Scientist: The target is an LprI family lysozyme inhibitor from Pseudomonadota.

Target sequence: MYIPCQRISWMLGTAMSMALPSAQAATACEDKAQNQAQLTACAAADLKQANARLNQLYREMQTRLSGDQRTVKLLVDAQKKWLGFRDAECALQTVRTTGGSIQSMNVASCLAALTQSRAKDFENLLGCSLAAGEQERASCAIPREASR

Starting minibinder: NGVINPDNPGEIDEDALAFDIHEGAAEQVVEEIKETSDHYLEYGDEADLERIEDLTKQLILLIELMIQAIKKSQ

The predicted pose of the binder on its target:
Amino acid sequence: MYIPCQRISWMLGTAMSMALPSAQAATACEDKAQNQAQLTACAAADLKQANARLNQLYREMQTRLSGDQRTVKLLVDAQKKWLGFRDAECALQTVRTTGGSIQSMNVASCLAALTQSRAKDFENLLGCSLAAGEQERASCAIPREASR
Amino acid sequence: NGVINPDNPGEIDEDALAFDIHEGAAEQVVEEIKETSDHYLEYGDEADLERIEDLTKQLILLIELMIQAIKKSQ
């Protein structure tokens, strides 16, 4: 590719390509990191944000299920089993870096990815009552907020 | 990790998990300090002293993050 035809902006664009938008947020933390402990802290911060989001959604479902103890029990049981799955899956996915300096970073990144996926599942459960017609709302596991 | 909030089962204890992540990283830094120190004692490689200094800065950061997680959990 000939860069000089686009003047200095393409040569500066080469520097800009080092900060591609698809990685900008994660790259910003990682670009400032000067050692492995700081890279691990970046991954831990992502995990903390994912955990906070999932906890927020979980508490919202518990609130909507107020007075429906049978369904709350199903939610609590499913979530406890999912937590056990998350831990086991990430132990498997990171097994080859066990005992290495990148292990905690890899575990945190794996946990964050699975937690973000679970948050999408919870968003779908909560959104069922918003997207459904009156009859379909009766079939949603998580009822809509009583906001009439 | 499987750290759960005992007051609300199924909820993640965010601060306890943050502590566990940084504790695991700190354990690896301590092992690397030991390995680098042994290498210096055997070979006298002056680069090892600079590496130990960098590892010490990393350990201080991890301990600060662990303390921060404890304080937030209180």

Colleague: All the structures and binding outcomes here are computed, and none has been measured.

Scientist: Would Ile12→Tyr hurt how this binder sticks to the target?

Colleague: Yes, it's predicted to hurt badly. The binder's Ile12 sits in a loop, packed against target Asn51 and Leu83. Tyrosine keeps Leu83 and the backbone hydrogen bond to Asn55, and reaches Arg86 and Asp87, but leaves Asn51. Binder Glu14 also loses its salt bridge with Lys48. The spot may suit a compact side chain, so the starting design remains our reference, the best so far.

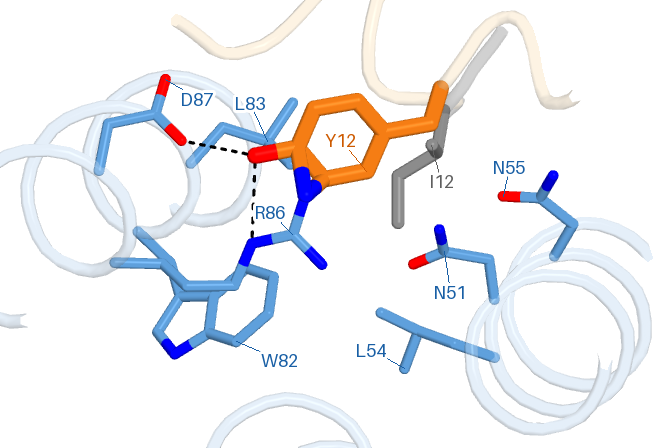
Ile12→Tyr near Asn51, Leu83, Arg86 and Asp87, with the old side chain gray, the new one orange and target residues blue. Each close-up shows one of several predicted models, with close polar atoms joined by dashes; some don't hold up in repeat predictions, and the text doesn't count them.

Scientist: So if I introduce Leu17→Glu, does binding go down?

Colleague: No, predicted binding goes up. In the binder's first helix, Leu17 simply rests on target Leu47. Glutamate keeps that contact while hydrogen-bonding to Asn51 and forming a salt bridge with Arg86. Those gains apparently outweigh the nearby negative charge of target Asp87 and the loss of binder Glu14's bridge to Lys48. This becomes the reference.

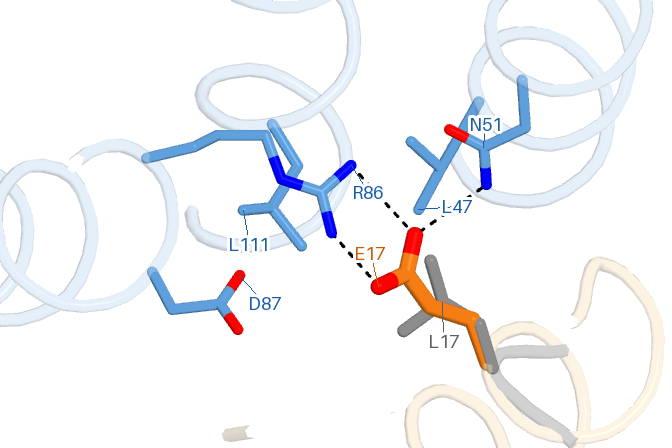
Leu17→Glu with target Leu47, Asn51, Arg86 and Asp87.

Scientist: What happens to affinity when Gln68→Glu is introduced?

Colleague: Predicted affinity holds steady. Neither side chain makes lasting contact with the target from this spot in the second helix, so the added charge has no obvious partner. We keep Gln68.

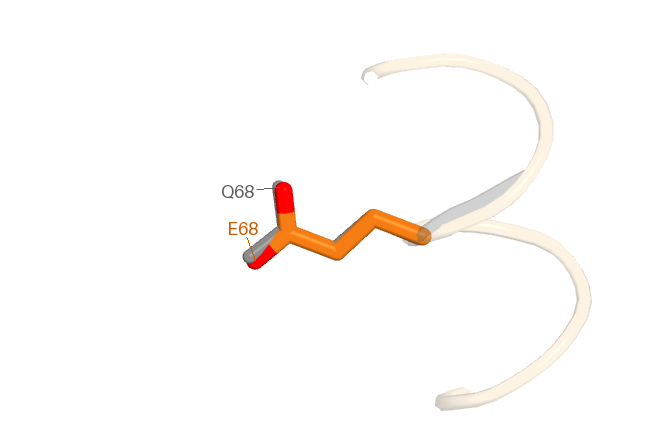
Gln68→Glu, with the old binder laid onto the new pose and no target residue close enough to draw.

Scientist: Evaluate Glu17→Pro: better binder, worse binder, or equivalent?

Colleague: A much worse binder, by prediction. Proline only grazes Leu47 and Asn51 and gives up the Arg86 salt bridge. The binder shifts, gaining contacts near its N-terminus but losing the hydrogen bonds from its Asn8 and Pro9 to target Gln62 and Tyr58. Proline lacks a backbone NH, so it may also distort the helix. Glu17 stays.

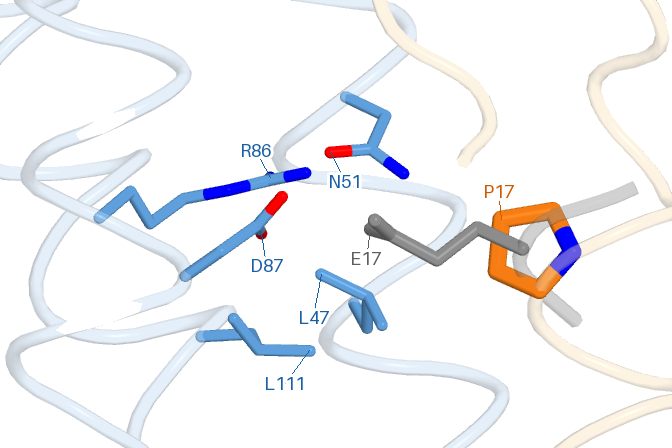
Glu17→Pro with target Leu47, Asn51 and Arg86.

Scientist: What's the effect of Glu14→Ile together with Lys72→Glu?

Colleague: Positive, in the predictions. Ile14, in the first helix, gives up glutamate's hydrogen bond to target Asn55 but still lies against Lys48, Asn51 and Ala52. In the second helix, Lys72 puts a positive charge near target Lys48, whereas Glu72 forms a salt bridge with it, and binder Asp15 loses its own bridge there. Nonpolar packing and relief of repulsion could both help, but this round can't divide the credit. Both substitutions enter the reference.

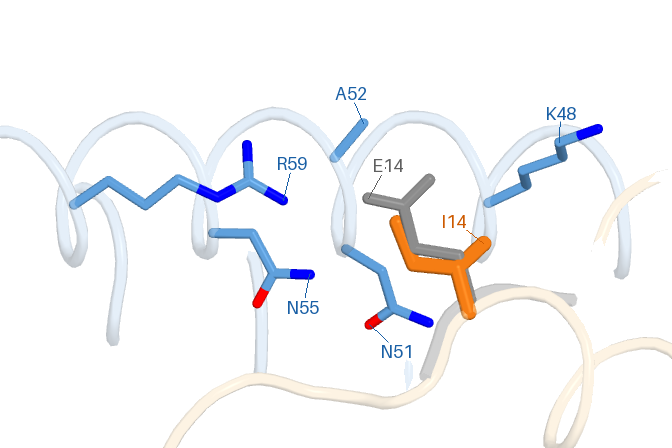
Glu14→Ile with target Lys48, Asn51, Ala52 and Asn55.

Scientist: How's binding affected by Gly10→Phe plus Gln58→Phe?

Colleague: Very negatively, according to the modelling. In the reference, the loop's Gly10 skims target Tyr58, Gln79, Lys80 and Leu83, while Gln58 in the second helix meets Asn35 and hydrogen-bonds to the Ala37 backbone. The variant has no reliable placement on the target, so its contacts can't be read. Either ring might crowd the interface, and neither is kept.

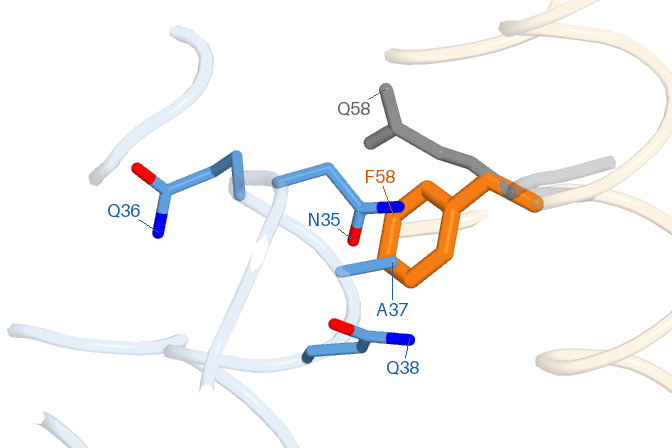
Gln58→Phe near target Asn35 and Ala37, with the variant laid onto the earlier design's pose.

Scientist: Would Leu61→Tyr hurt binding?

Colleague: No, likely no real effect in the model. From the second helix, Leu61 packs against target Ala37 and Gln38. Tyrosine does the same and extends to Ala41. There seems to be room for the ring but little reward, so Leu61 stays.

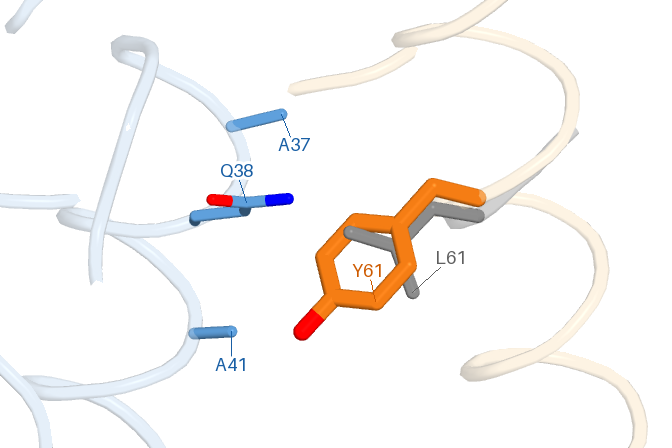
Leu61→Tyr with target Ala37, Gln38 and Ala41.

Scientist: If I combine Gly24→Ala with Leu61→Tyr, does binding go down?

Colleague: No, it's expected to hold steady. Position 24, in the first helix, only brushes target Ser104 as either residue, and Tyr61 again adds Ala41. Alanine generally favors a helix more than glycine does, but no benefit shows here. The reference is unchanged.

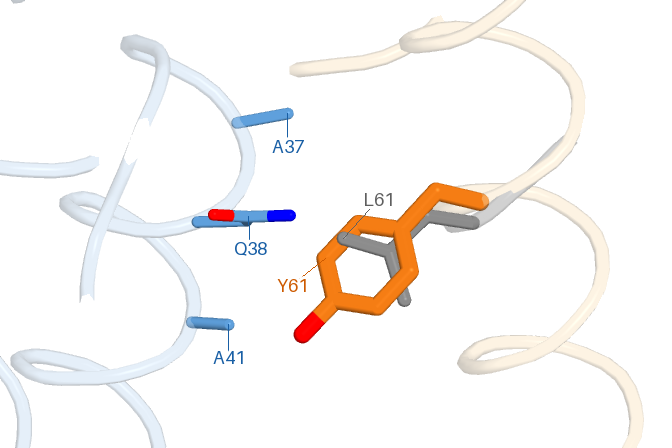
Leu61→Tyr, from the pair with Gly24→Ala, beside target Ala37, Gln38 and Ala41.

Scientist: What happens to affinity with Glu31→Lys and Leu61→Tyr?

Colleague: Computed affinity stays about the same. Glu31, in the first helix, has no persistent target contact, and lysine just reaches Gly99, which offers no charge to pair with. Tyr61 packs as before. Neither is carried forward.

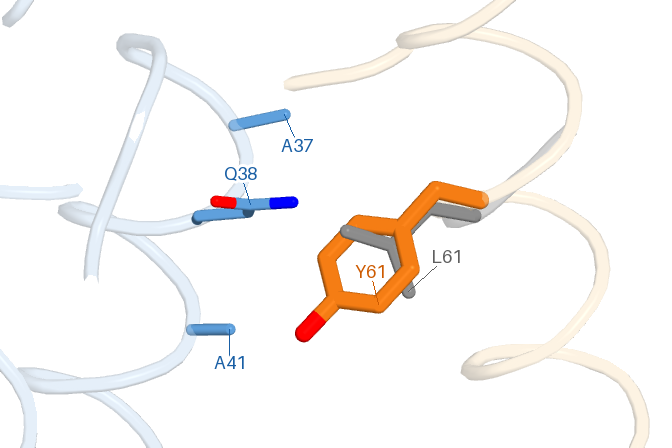
Leu61→Tyr, from the pair with Glu31→Lys, beside target Ala37, Gln38 and Ala41.

Scientist: Is Gln58→Trp a better binder, a worse one, or equivalent?

Colleague: A far worse one, as modelled. Tryptophan still lies against target Asn35 and Ala37, but the hydrogen bond to the Ala37 backbone is gone. That suggests a slender polar side chain matters here. It also fits the round containing Phe58, though Gly10 changed then too. We keep Gln58.

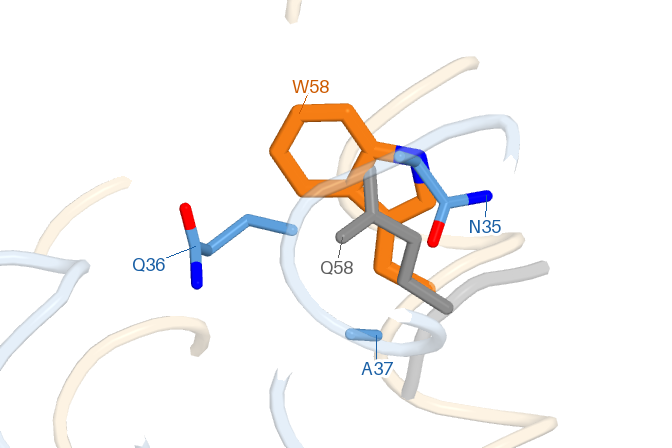
Gln58→Trp with target Asn35, Gln36 and Ala37.

Scientist: What's the effect of Gly24→Ala alone?

Colleague: Neutral, by prediction. Even with the extra methyl group, contact with target Ser104 remains marginal, just as it is when Tyr61 is present. Gly24 stays.

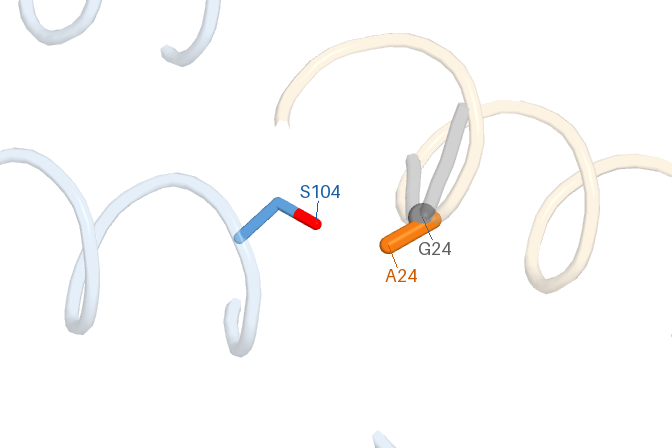
Gly24→Ala with target Ser104.

Scientist: How's binding affected by Ile14→Asp?

Colleague: Negatively, and the predicted drop is large. Isoleucine covers target Lys48, Asn51 and Ala52, while aspartate holds on to none of them. Binder Glu11 also stops packing against Arg59, though Val3 picks up Leu83. The earlier glutamate does pack here, so charge alone is an unlikely explanation. Aspartate probably offers too little nonpolar surface, and it is a poor helix former. Ile14 stays.

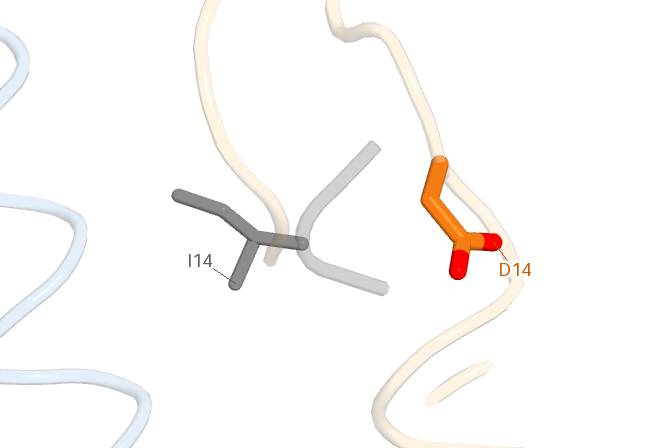
Ile14→Asp, with the old binder laid onto the new pose and no target residue close enough to draw.

Scientist: Would Asp15→Asn with Leu61→Tyr hurt?

Colleague: No, the prediction shows no real effect. In this reference, Asp15 in the first helix no longer bridges to target Lys48, so removing its charge presumably costs little. Asparagine makes only glancing contact with that lysine, and Tyr61 again reaches Ala41. We adopt neither.

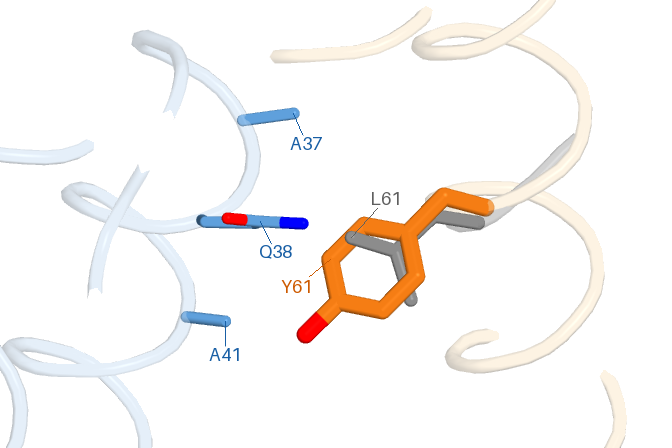
Leu61→Tyr, from the pair with Asp15→Asn, beside target Ala37, Gln38 and Ala41.

Scientist: So if I introduce Glu23→Lys, does binding go down?

Colleague: No, modelled binding holds steady. This first-helix position has no stable contact with the target before or after, which probably explains why reversing its charge goes unnoticed. Glu23 stays.

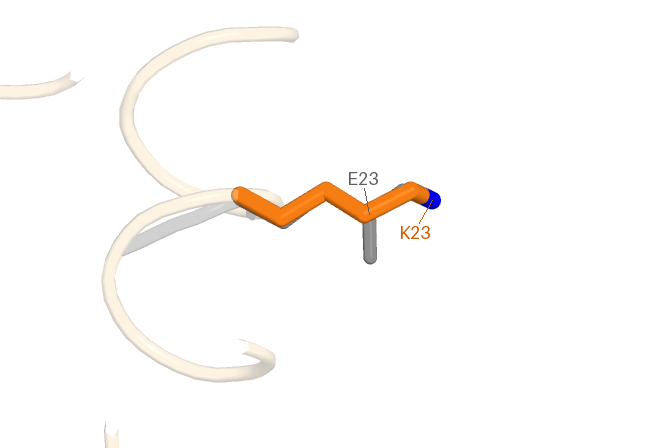
Glu23→Lys, with no target residue close enough to draw.

Scientist: What happens to affinity with Ile14→His?

Colleague: Predicted affinity falls, though less than with aspartate. Histidine keeps target Lys48 and Asn51 but loses Ala52, and binder Asp15 regains its salt bridge to Lys48 without making up the difference. The flat, polar ring seems to cover this patch less well than isoleucine, which we keep.

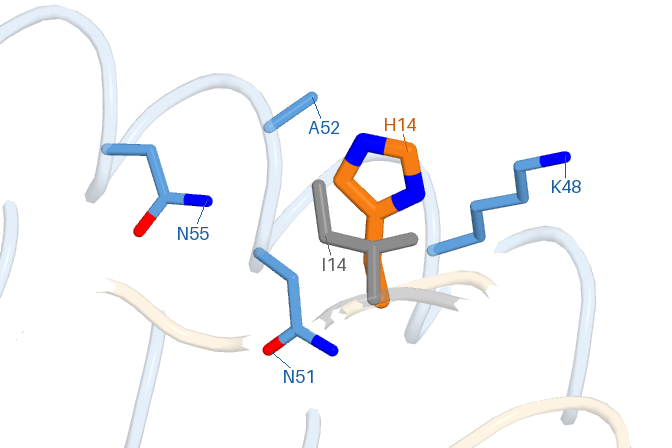
Ile14→His with target Lys48, Asn51, Ala52 and Asn55.

Scientist: Evaluate Leu65→Ile: better, worse, or equivalent?

Colleague: Equivalent, as computed. Both side chains sit in the second helix at the fringe of target Ala41. Binder His22 loses its packing on that alanine at no evident cost, suggesting the contact is a minor one. Leu65 stays.

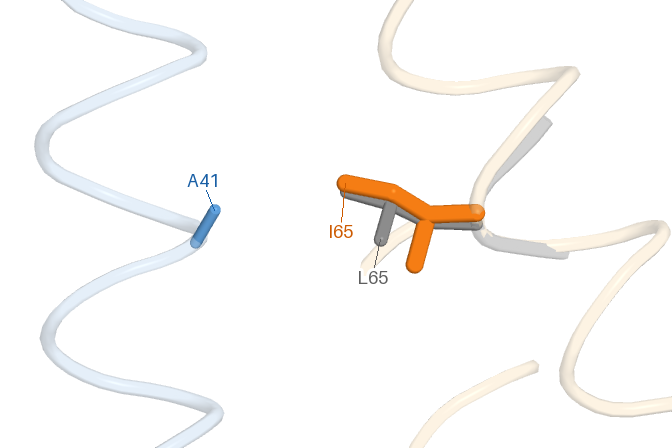
Leu65→Ile with target Ala41.

Scientist: And the effect of Ile21→Pro?

Colleague: Negative, and strongly so in the predictions. Ile21 nestles against target Leu47 and Ala108, and its backbone hydrogen-bonds to Ser104. With proline, no trustworthy bound arrangement emerges. It plausibly both disrupts the first helix and removes a hydrophobic anchor, but those effects can't be separated. Ile21 stays.

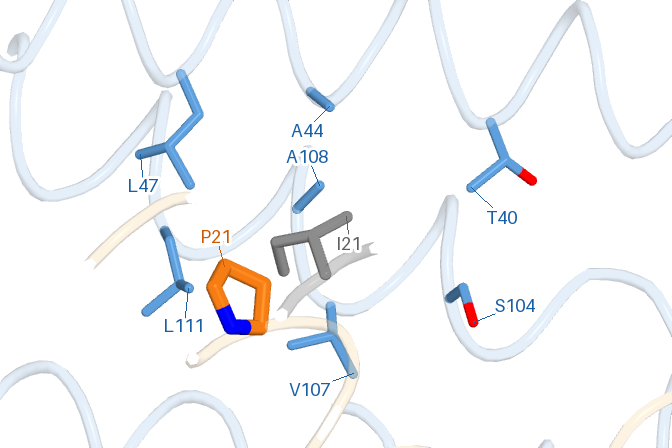
Ile21→Pro with target Leu47, Ser104 and Ala108.

Scientist: Which design comes out best overall?

Colleague: The one carrying Leu17→Glu, Glu14→Ile and Lys72→Glu. It is predicted to bind far better than the start, with a confidently modelled interface.

Its sequence: NGVINPDNPGEIDIDAEAFDIHEGAAEQVVEEIKETSDHYLEYGDEADLERIEDLTKQLILLIELMIQAIKESQ

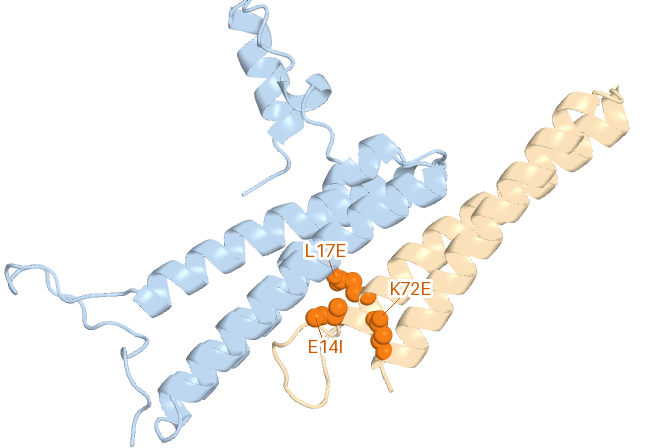
The whole final complex, with the target pale blue, the binder pale orange and side chains that differ from the start as orange spheres.

Scientist: So what does this target want from a binder?

Colleague: The predictions favor compact hydrophobic side chains alongside well-placed polar ones. On the binder, that means Ile12 against target Asn51 and Leu83, Ile14 across Lys48, Asn51 and Ala52, and Ile21 against Leu47 and Ala108. They favor Glu17, which packs on Leu47 while bonding to Asn51 and Arg86, and Gln58, which hydrogen-bonds to the Ala37 backbone. Glu72 complements target Lys48, although its benefit is only seen together with Ile14. The loop's Asn8, Pro9 and Glu11 also engage target Gln62, Tyr58 and Arg59, but their importance is untested.

The substitutions tried at binder positions 15, 23, 24, 31, 61, 65 and 68 make little predicted difference. What the predictions disfavor is proline at 17 or 21, a bulky aromatic at 12 or 58, and aspartate or histidine at 14.